The target is the DUF6922 domain-containing protein from Chloroflexota; the chain used here may be only one domain of it: MNDENRLPKSAYRYFWEIDPAQLDVSAHPRYVIERLLEYGDFPELRWLFRRFPREQIVDTLKRSRQLSRRRAAFWALYFDVPSHSVRCLQKPFHQQRDAIWPY
The binder is an 87-residue helical miniprotein, and its starting sequence is: MESLAKEVTEVLRDAMERAEDGGDDREIFRDVLEEIKDILKDSPLLEKVEELEENADSNDDSPFDKFVKIFELVAEEAEEELEEEEQ

In silico complex, binder last:
């Protein structure tokens, strides 16, 4: 039975750290969303957009540190999200802001 | 005059809606490429997109990776055009 808590088989190749057939999608939504935004093709992206609310996908896009800049830039424009709100598109820190708070 | 990147983005949004409705991925990919090439028909970017398409076939890029690369190319050119107009 193909249910909403399991990855589609076409996505298995993108999840090399674990056994993808055993992955509980509802327990690890950010991991799944991040990986498919970075590596997914049309079948996996079609499943992704049907499986998760748009708002959850956008929130993951904004907070993720795992996306390449190319994919992050694409999704930011696709979802009409300002690039400054997407962590993968923000400039890296050179100086720590916490110099005033040395604890 | 609207941005080419905005027009290309709208084509990609429509393609994703077709994919969600269960459309054939290869047909969607071909239709999207034709639409993008029509948008770019009077732009020097058309030749660059055609070169990218040929190279992606050689590199075994997925169809969606091809779209992402085309989008990046169009976005870079749009940024250059804005800089030239400001001067």
């Amino acid at each position: 039975m193909n249910d909403e808590n399991r990855l589609p088989k076409s996505a298995y190749r993108y999840f090399w750290e674990i056994d993808p057939a055993q992955l509980d999608v509802s327990a690890h939504p950010r991991y799944v969303i991040e990986r498919l935004l970075e590596y997914g093709d049309f079948p996996e992206l079609r499943w992704l957009f049907r499986r998760f609310p748009r708002e959850q996908i956008v929130d993951t896009l904004k907070r993720s540190r795992q996306l390449s800049r190319r994919r992050a830039a694409f999704w930011a424009l696709y979802f009409d999200v300002p690039s400054h709100s997407v962590r993968c598109l923000q400039k890296p820190f050179h100086q720590q802001r916490d110099a005033i708070w040395p604890y | 005059m609207e941005s080419l990147a905005k027009e290309v983005t709208e084509v990609l949004r429509d393609a994703m809606e077709r994919a969600e409705d269960g459309g054939d991925d290869r047909e969607i990919f071909r239709d999207v490429l034709e639409e993008i090439k029509d948008i770019l028909k009077d732009s020097p970017l058309l030749e660059k997109v055609e070169e990218l398409e040929e190279n992606a076939d050689s590199n075994d890029d997925s169809p969606f990776d091809k779209f992402v690369k085309i989008f990046e190319l169009v976005a870079e050119e749009a940024e250059e055009e804005l800089e030239e107009e400001e001067q």

The site on the target is mostly helical. Phe42, Leu45, Phe49, Phe74, Trp75, Leu77 and Tyr78 give it a greasy, largely aromatic surface. Around them sit the positively charged Arg46, Arg50, Arg70 and Arg71, with Pro43 alongside and Gly40 and Asp41 in a loop at the edge.

The binder meets this site mainly with its first and fourth helices. On helix 1, Leu12 and Met16 lie against the greasy surface, Arg13 bonds to the target's backbone at Leu77 and Tyr78, and Ala19 and Glu20 sit near Arg46, Phe49 and Arg50. On helix 4, Phe64 reaches into a group of residues from Asp41 to Trp75, while Asp65 and Glu72 pair with target arginines. Asp25, on helix 2, pairs with Arg46. Every structure and every effect on binding described here is computed, read from a prediction model's scoring of the interface, and none has been measured.

The first round puts glutamine in place of Ser62, in the loop before helix 4, and isoleucine in place of Lys69, on helix 4. The pair scores about level with the starting design, which stays the reference. Ser62 only grazes the target's Asp41, and Gln62 adds no more than light touches to Arg13, Tyr14 and Tyr39. Ile69 does lie more closely against Arg70 than the lysine did. Such contacts at the rim are probably too weak to shift the prediction.

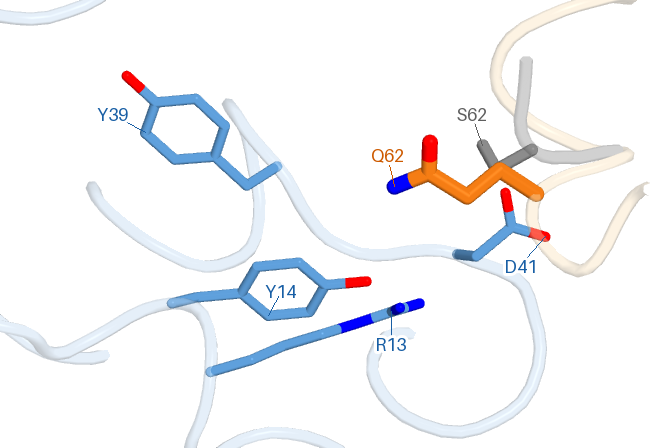
Glutamine in place of Ser62, with the old side chain in gray, the new one in orange and the target's Arg13, Tyr14, Tyr39 and Asp41 in blue. Each close-up shows one of several predicted models, with close polar atoms joined by dashes; the text goes by what most predictions agree on, which may be fewer bonds.

Next come threonine in place of Lys69 and serine in place of Glu72, both on helix 4. This version also scores about the same, and the reference is unchanged. Glu72 had a salt bridge with the target's Arg70, which serine cannot form. In the new model, though, the binder's Asp65 pairs with Arg70, which may make up for the loss.

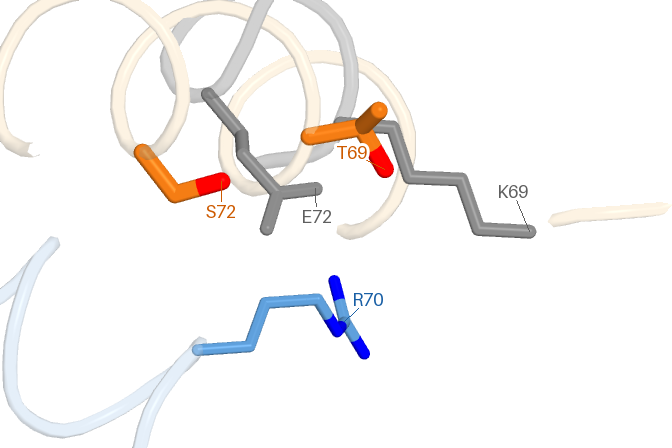
Serine in place of Glu72 and threonine in place of Lys69, beside the target's Arg70.

Another round places methionine at Leu12, on helix 1, and lysine at Ser62. Again the score is level, and the starting design remains the reference. Met12 keeps the contact with the target's Phe74 and adds Tyr78, a like-for-like swap of one greasy side chain for another. Lys62 rests against Asp41 but also brings its positive charge near the target's Arg13, so any gain there may be offset.

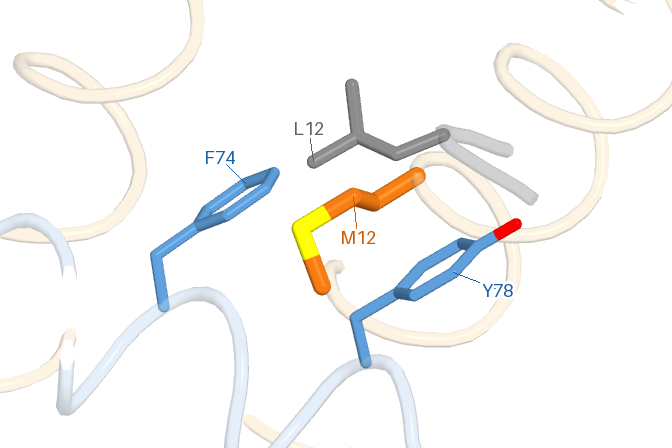
Methionine in place of Leu12, near the target's Phe74 and Tyr78.

Two helix 4 residues change together in the following round: leucine replaces Phe64 and arginine replaces Phe67. The result scores far below the reference, which is kept. In the reference, Phe64 lies against Asp41, Phe42, Leu45, Arg71, Phe74 and Trp75, and its backbone bonds to Asp41; Phe67 has no lasting contact with the target. With both changed, the model no longer places the binder with confidence, so there are no new contacts to read. Leucine is smaller and lacks an aromatic ring, and arginine adds charge near a greasy surface, but this pair cannot say which matters more.

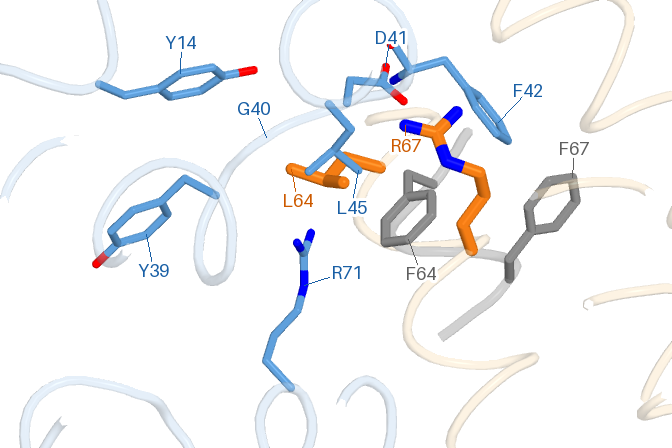
Leucine in place of Phe64 and arginine in place of Phe67, laid onto the earlier design's pose, with the target's Asp41, Phe42, Leu45 and Arg71 among the residues drawn.

Leucine in place of Phe64 returns, this time with asparagine in place of its neighbor Asp65. The pair scores below the reference, which stands. Asp65 holds a salt bridge with the target's Arg71, and asparagine, having no charge, cannot. The placement is again uncertain, so the cost cannot be divided between the smaller side chain and the missing charge.

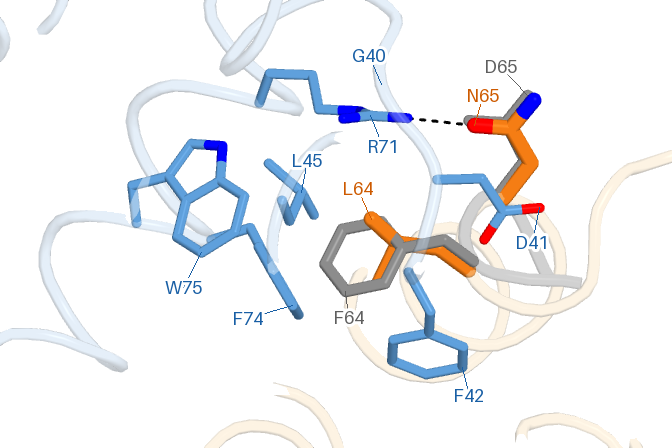
Leucine in place of Phe64 and asparagine in place of Asp65, near the target's Asp41, Phe42, Arg71, Phe74 and Trp75.

Attention moves to the end of helix 1, where valine replaces both Ala19 and Glu20. This version scores above the reference and is carried forward as the new one. Val19 keeps its contact and backbone bond with the target's Arg46 and now also reaches Phe42. Val20 keeps the same listed contacts as the glutamate, against Phe49 and by backbone bond to Arg50. A plausible reason for the gain is that greasy side chains suit the neighboring phenylalanines better, though the two changes are not separated here.

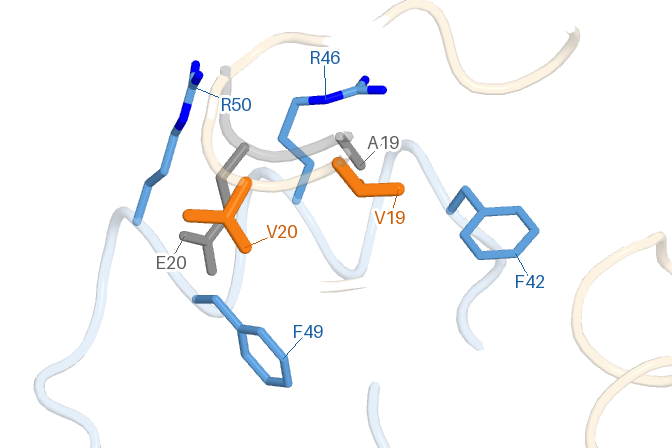
Valine in place of Ala19 and of Glu20, facing the target's Phe42, Arg46, Phe49 and Arg50.

The next two replacements are arginine for Glu2, near the start of helix 1, and glutamine for Glu79, late in helix 4. They score about level with the reference, which does not change. Neither position has a lasting contact with the target before or after, so altering the charge there has little to act on.

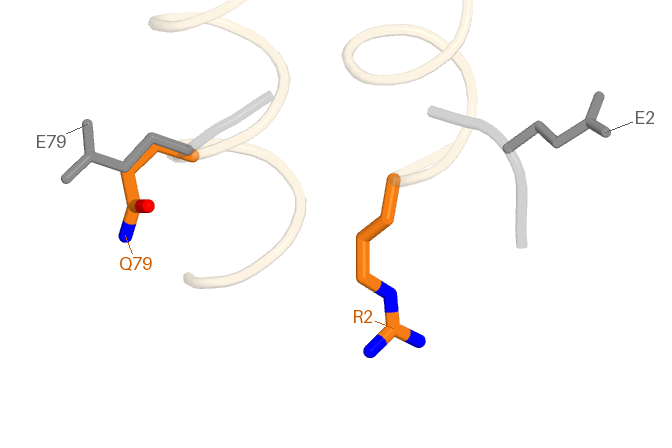
Arginine in place of Glu2 and glutamine in place of Glu79, with no target residue close enough to be drawn.

Leucine at Phe64 is tried once more, now alongside proline in place of Lys69. The design scores below the reference, which is retained. This time the pose is clear enough to read: Leu64 still meets the target's Phe42, Leu45, Arg71 and Phe74, but loses Trp75 and Asp41, including the backbone bond to Asp41. The smaller side chain may simply fill the space less well. Proline is also a poor fit within a helix, so the blame may be shared.

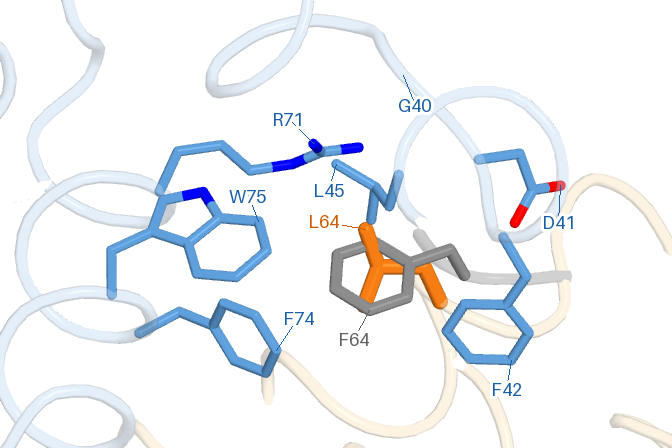
Leucine in place of Phe64, among the target's Asp41, Phe42, Leu45, Arg71, Phe74 and Trp75.

Phenylalanine in place of Leu12 and valine in place of Asp25, on helix 2, make up the next round. The score is about the same, and the reference stays. Phe12 settles more firmly against the target's Phe74 than the leucine did. Val25 rests on Phe42 just as Asp25 does in the current reference. With the contacts so alike, a level result is unsurprising.

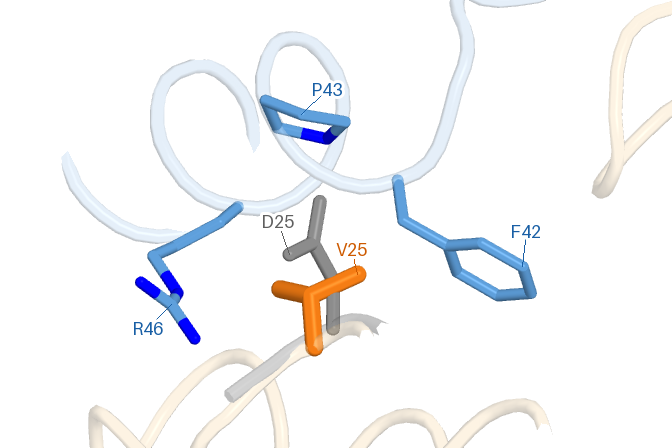
Valine in place of Asp25, near the target's Phe42, Pro43 and Arg46.

Glycine now replaces Ser62 in the loop, and glutamine replaces Phe71 on helix 4. The pair scores above the reference and takes its place. The contacts do not explain why. Gly62 touches Asp41 less than the serine did, and Gln71 lies against the target's Phe74 and Leu77 just as the phenylalanine had. The gain belongs to the pair, and neither half has been tested alone.

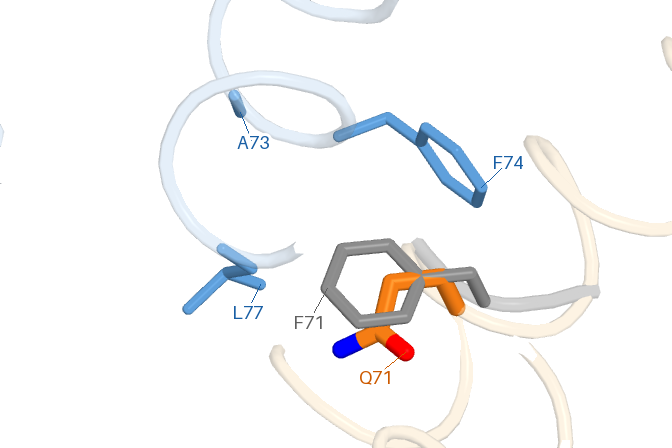
Glutamine in place of Phe71, beside the target's Ala73, Phe74 and Leu77.

Tyrosine in place of Gln71 puts an aromatic ring back at that position, and glutamine in place of Glu72 comes with it. This version scores below the reference, which is kept. Tyr71 holds on to the target's Phe74 and Leu77 and adds Ala73, so contact is not what is missing there. Gln72 still rests on Arg70 but, being uncharged, gives up the salt bridge, which may be part of the cost.

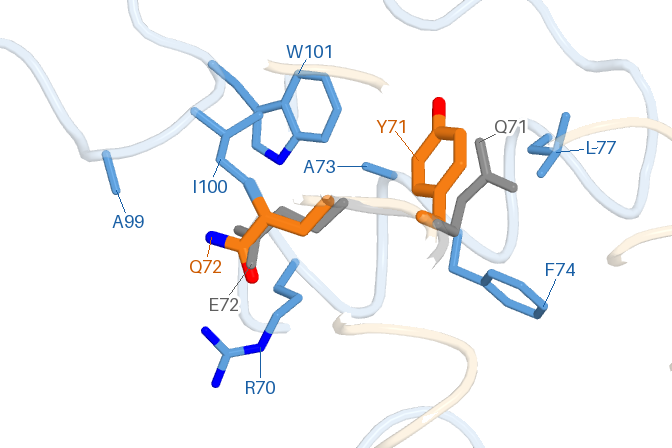
Tyrosine in place of Gln71 and glutamine in place of Glu72, with the target's Arg70, Ala73, Phe74 and Leu77 among the residues drawn.

Lysine in place of Met16, midway along helix 1, is paired with arginine in place of Phe67. The outcome is far below the reference, which remains. Met16 lies against the target's Phe42, Leu45, Phe49 and Tyr78, and in this reference Phe67 touches Phe42 as well. The changed binder has no dependable placement in the model. Two positive charges facing a greasy surface are a likely cause, though the round does not separate them.

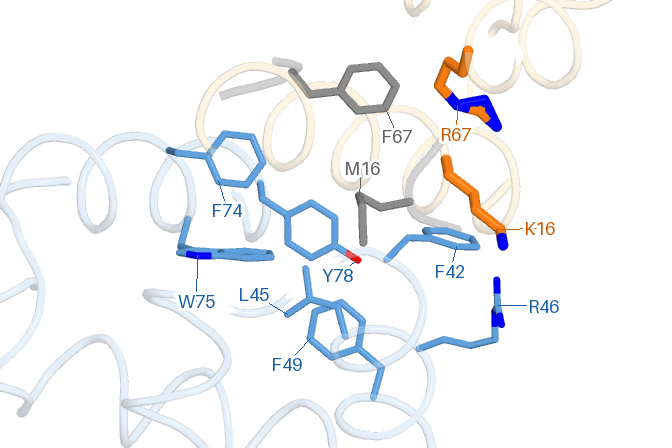
Lysine in place of Met16 and arginine in place of Phe67, near the target's Phe42, Leu45, Phe49, Trp75 and Tyr78.

One round restores glutamate in place of Val20 and adds tryptophan in place of Asp21, next to it on helix 1. It scores below the reference, which is unchanged. Glu20 shows the same contacts with the target's Phe49 and Arg50 as the valine, and Trp21, for all its size, only brushes Arg50. A charged group may suit Phe49 less well than valine does, but the tryptophan could also contribute.

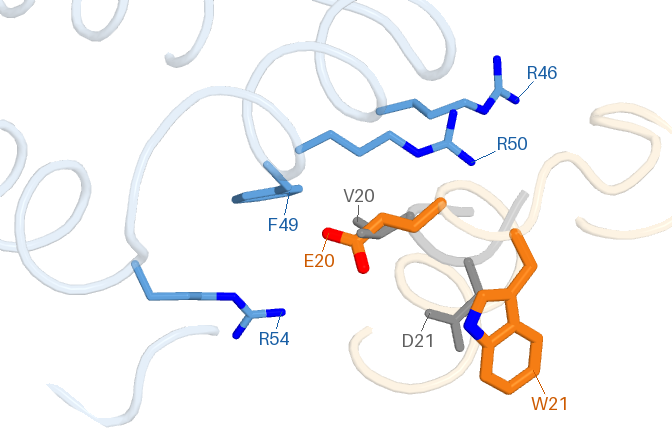
Glutamate in place of Val20 and tryptophan in place of Asp21, near the target's Arg46, Phe49 and Arg50.

Glutamate in place of Val20 appears again, now with glutamate in place of Gly62. This too scores below the reference, which holds. Glu20 stays against Phe49 and gains a hydrogen bond to Tyr78, but the backbone bond to Arg50 is gone. Glu62 forms a salt bridge with the target's Arg13 while crowding the like-charged Asp41, so its new attraction comes with a likely repulsion.

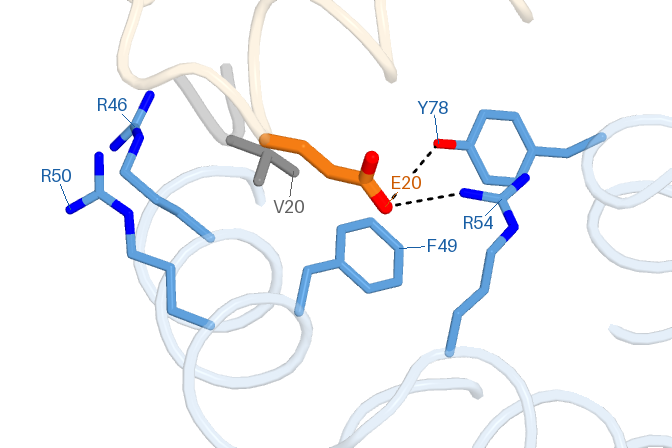
Glutamate in place of Val20, near the target's Phe49, Arg50 and Tyr78.

Asparagine in place of Phe64 and arginine in place of Phe67 come next. The pair scores far below the reference, which stays in place. Asparagine is small and polar, a poor substitute for a ring that meets Phe42, Leu45, Phe74 and Trp75. As in the other rounds with arginine at 67, the model finds no reliable placement, and the two effects remain tangled.

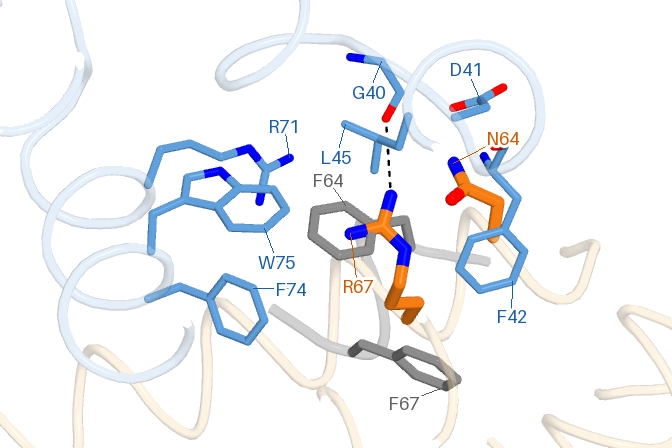
Asparagine in place of Phe64 and arginine in place of Phe67, among the target's Asp41, Phe42, Leu45, Phe74 and Trp75.

Valine in place of Arg13, on helix 1, is combined with glutamate in place of Asp65, on helix 4. The pair scores above the reference and replaces it. Arg13 loses its side-chain bonds to the target's backbone at Leu77 and Tyr78, but Val13 lies against both residues. Glu65 pairs with Arg70 as well as Arg71, and its backbone bonds to Asp41. Elsewhere, Met16 trades Phe49 for Phe74 and Trp75, Glu17 bonds to Tyr78, and Val20 loses its backbone bond to Arg50. The longer acid reaching a second arginine may help, but the credit stays with the pair.

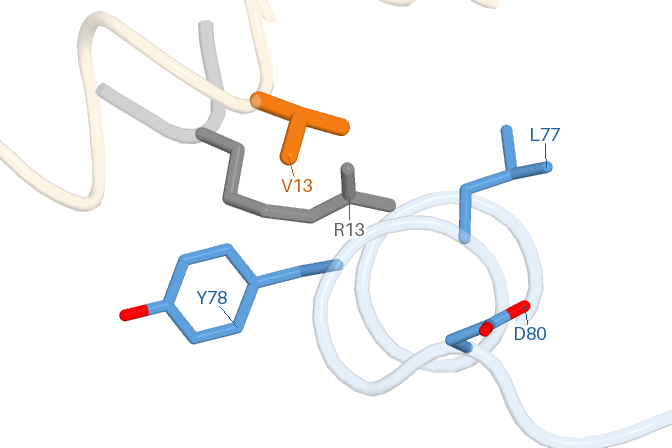
Valine in place of Arg13, near the target's Leu77, Tyr78 and Asp80.

That last version is the overall best, and it scores far above the starting design. It carries six replacements: valine at 13, 19 and 20, glycine at 62, glutamate at 65 and glutamine at 71. Its sequence is: MESLAKEVTEVLVDAMERVVDGGDDREIFRDVLEEIKDILKDSPLLEKVEELEENADSNDDGPFEKFVKIQELVAEEAEEELEEEEQ

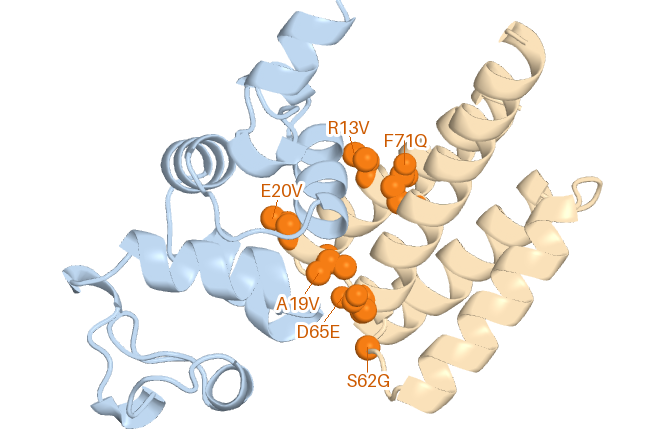
The whole final complex, with the target in pale blue, the binder in pale orange and the side chains that differ from the start shown as orange spheres.

What this target wants from a binder, as far as the predictions go, is a greasy core with acids placed to meet its arginines. The core rests on positions 64 and 16. Phenylalanine is favored at 64: leucine scores lower in every round that includes it and asparagine falls far lower, though always with a second change. Methionine is favored at 16, where lysine is tried only alongside arginine at 67. That arginine is present in every far-lower result, so positive charge at 67 is best avoided, even though it is never tested alone.

On helix 1, the predictions favor valine at 19 and 20, near Phe42 and Phe49. Both rounds that return glutamate to 20 score lower, each with a companion change. Valine at 13 also belongs to a better-scoring pair. Position 12 is more forgiving, with leucine, methionine and phenylalanine all scoring about alike.

On helix 4, an acid at 65 suits Arg70 and Arg71, and glutamate there is part of the best design. Glutamate at 72 pairs with Arg70, but the evidence for needing it is mixed: serine costs nothing in one pair, while glutamine appears in a lower-scoring one. Glutamine at 71 and glycine at 62 arrive together in a gain that the contacts leave unexplained. At 62, glutamate is a doubtful choice so close to Asp41. Position 69 tolerates isoleucine or threonine, but proline is a risk within the helix. Changes far from the target, as at 2 and 79, are predicted to matter little.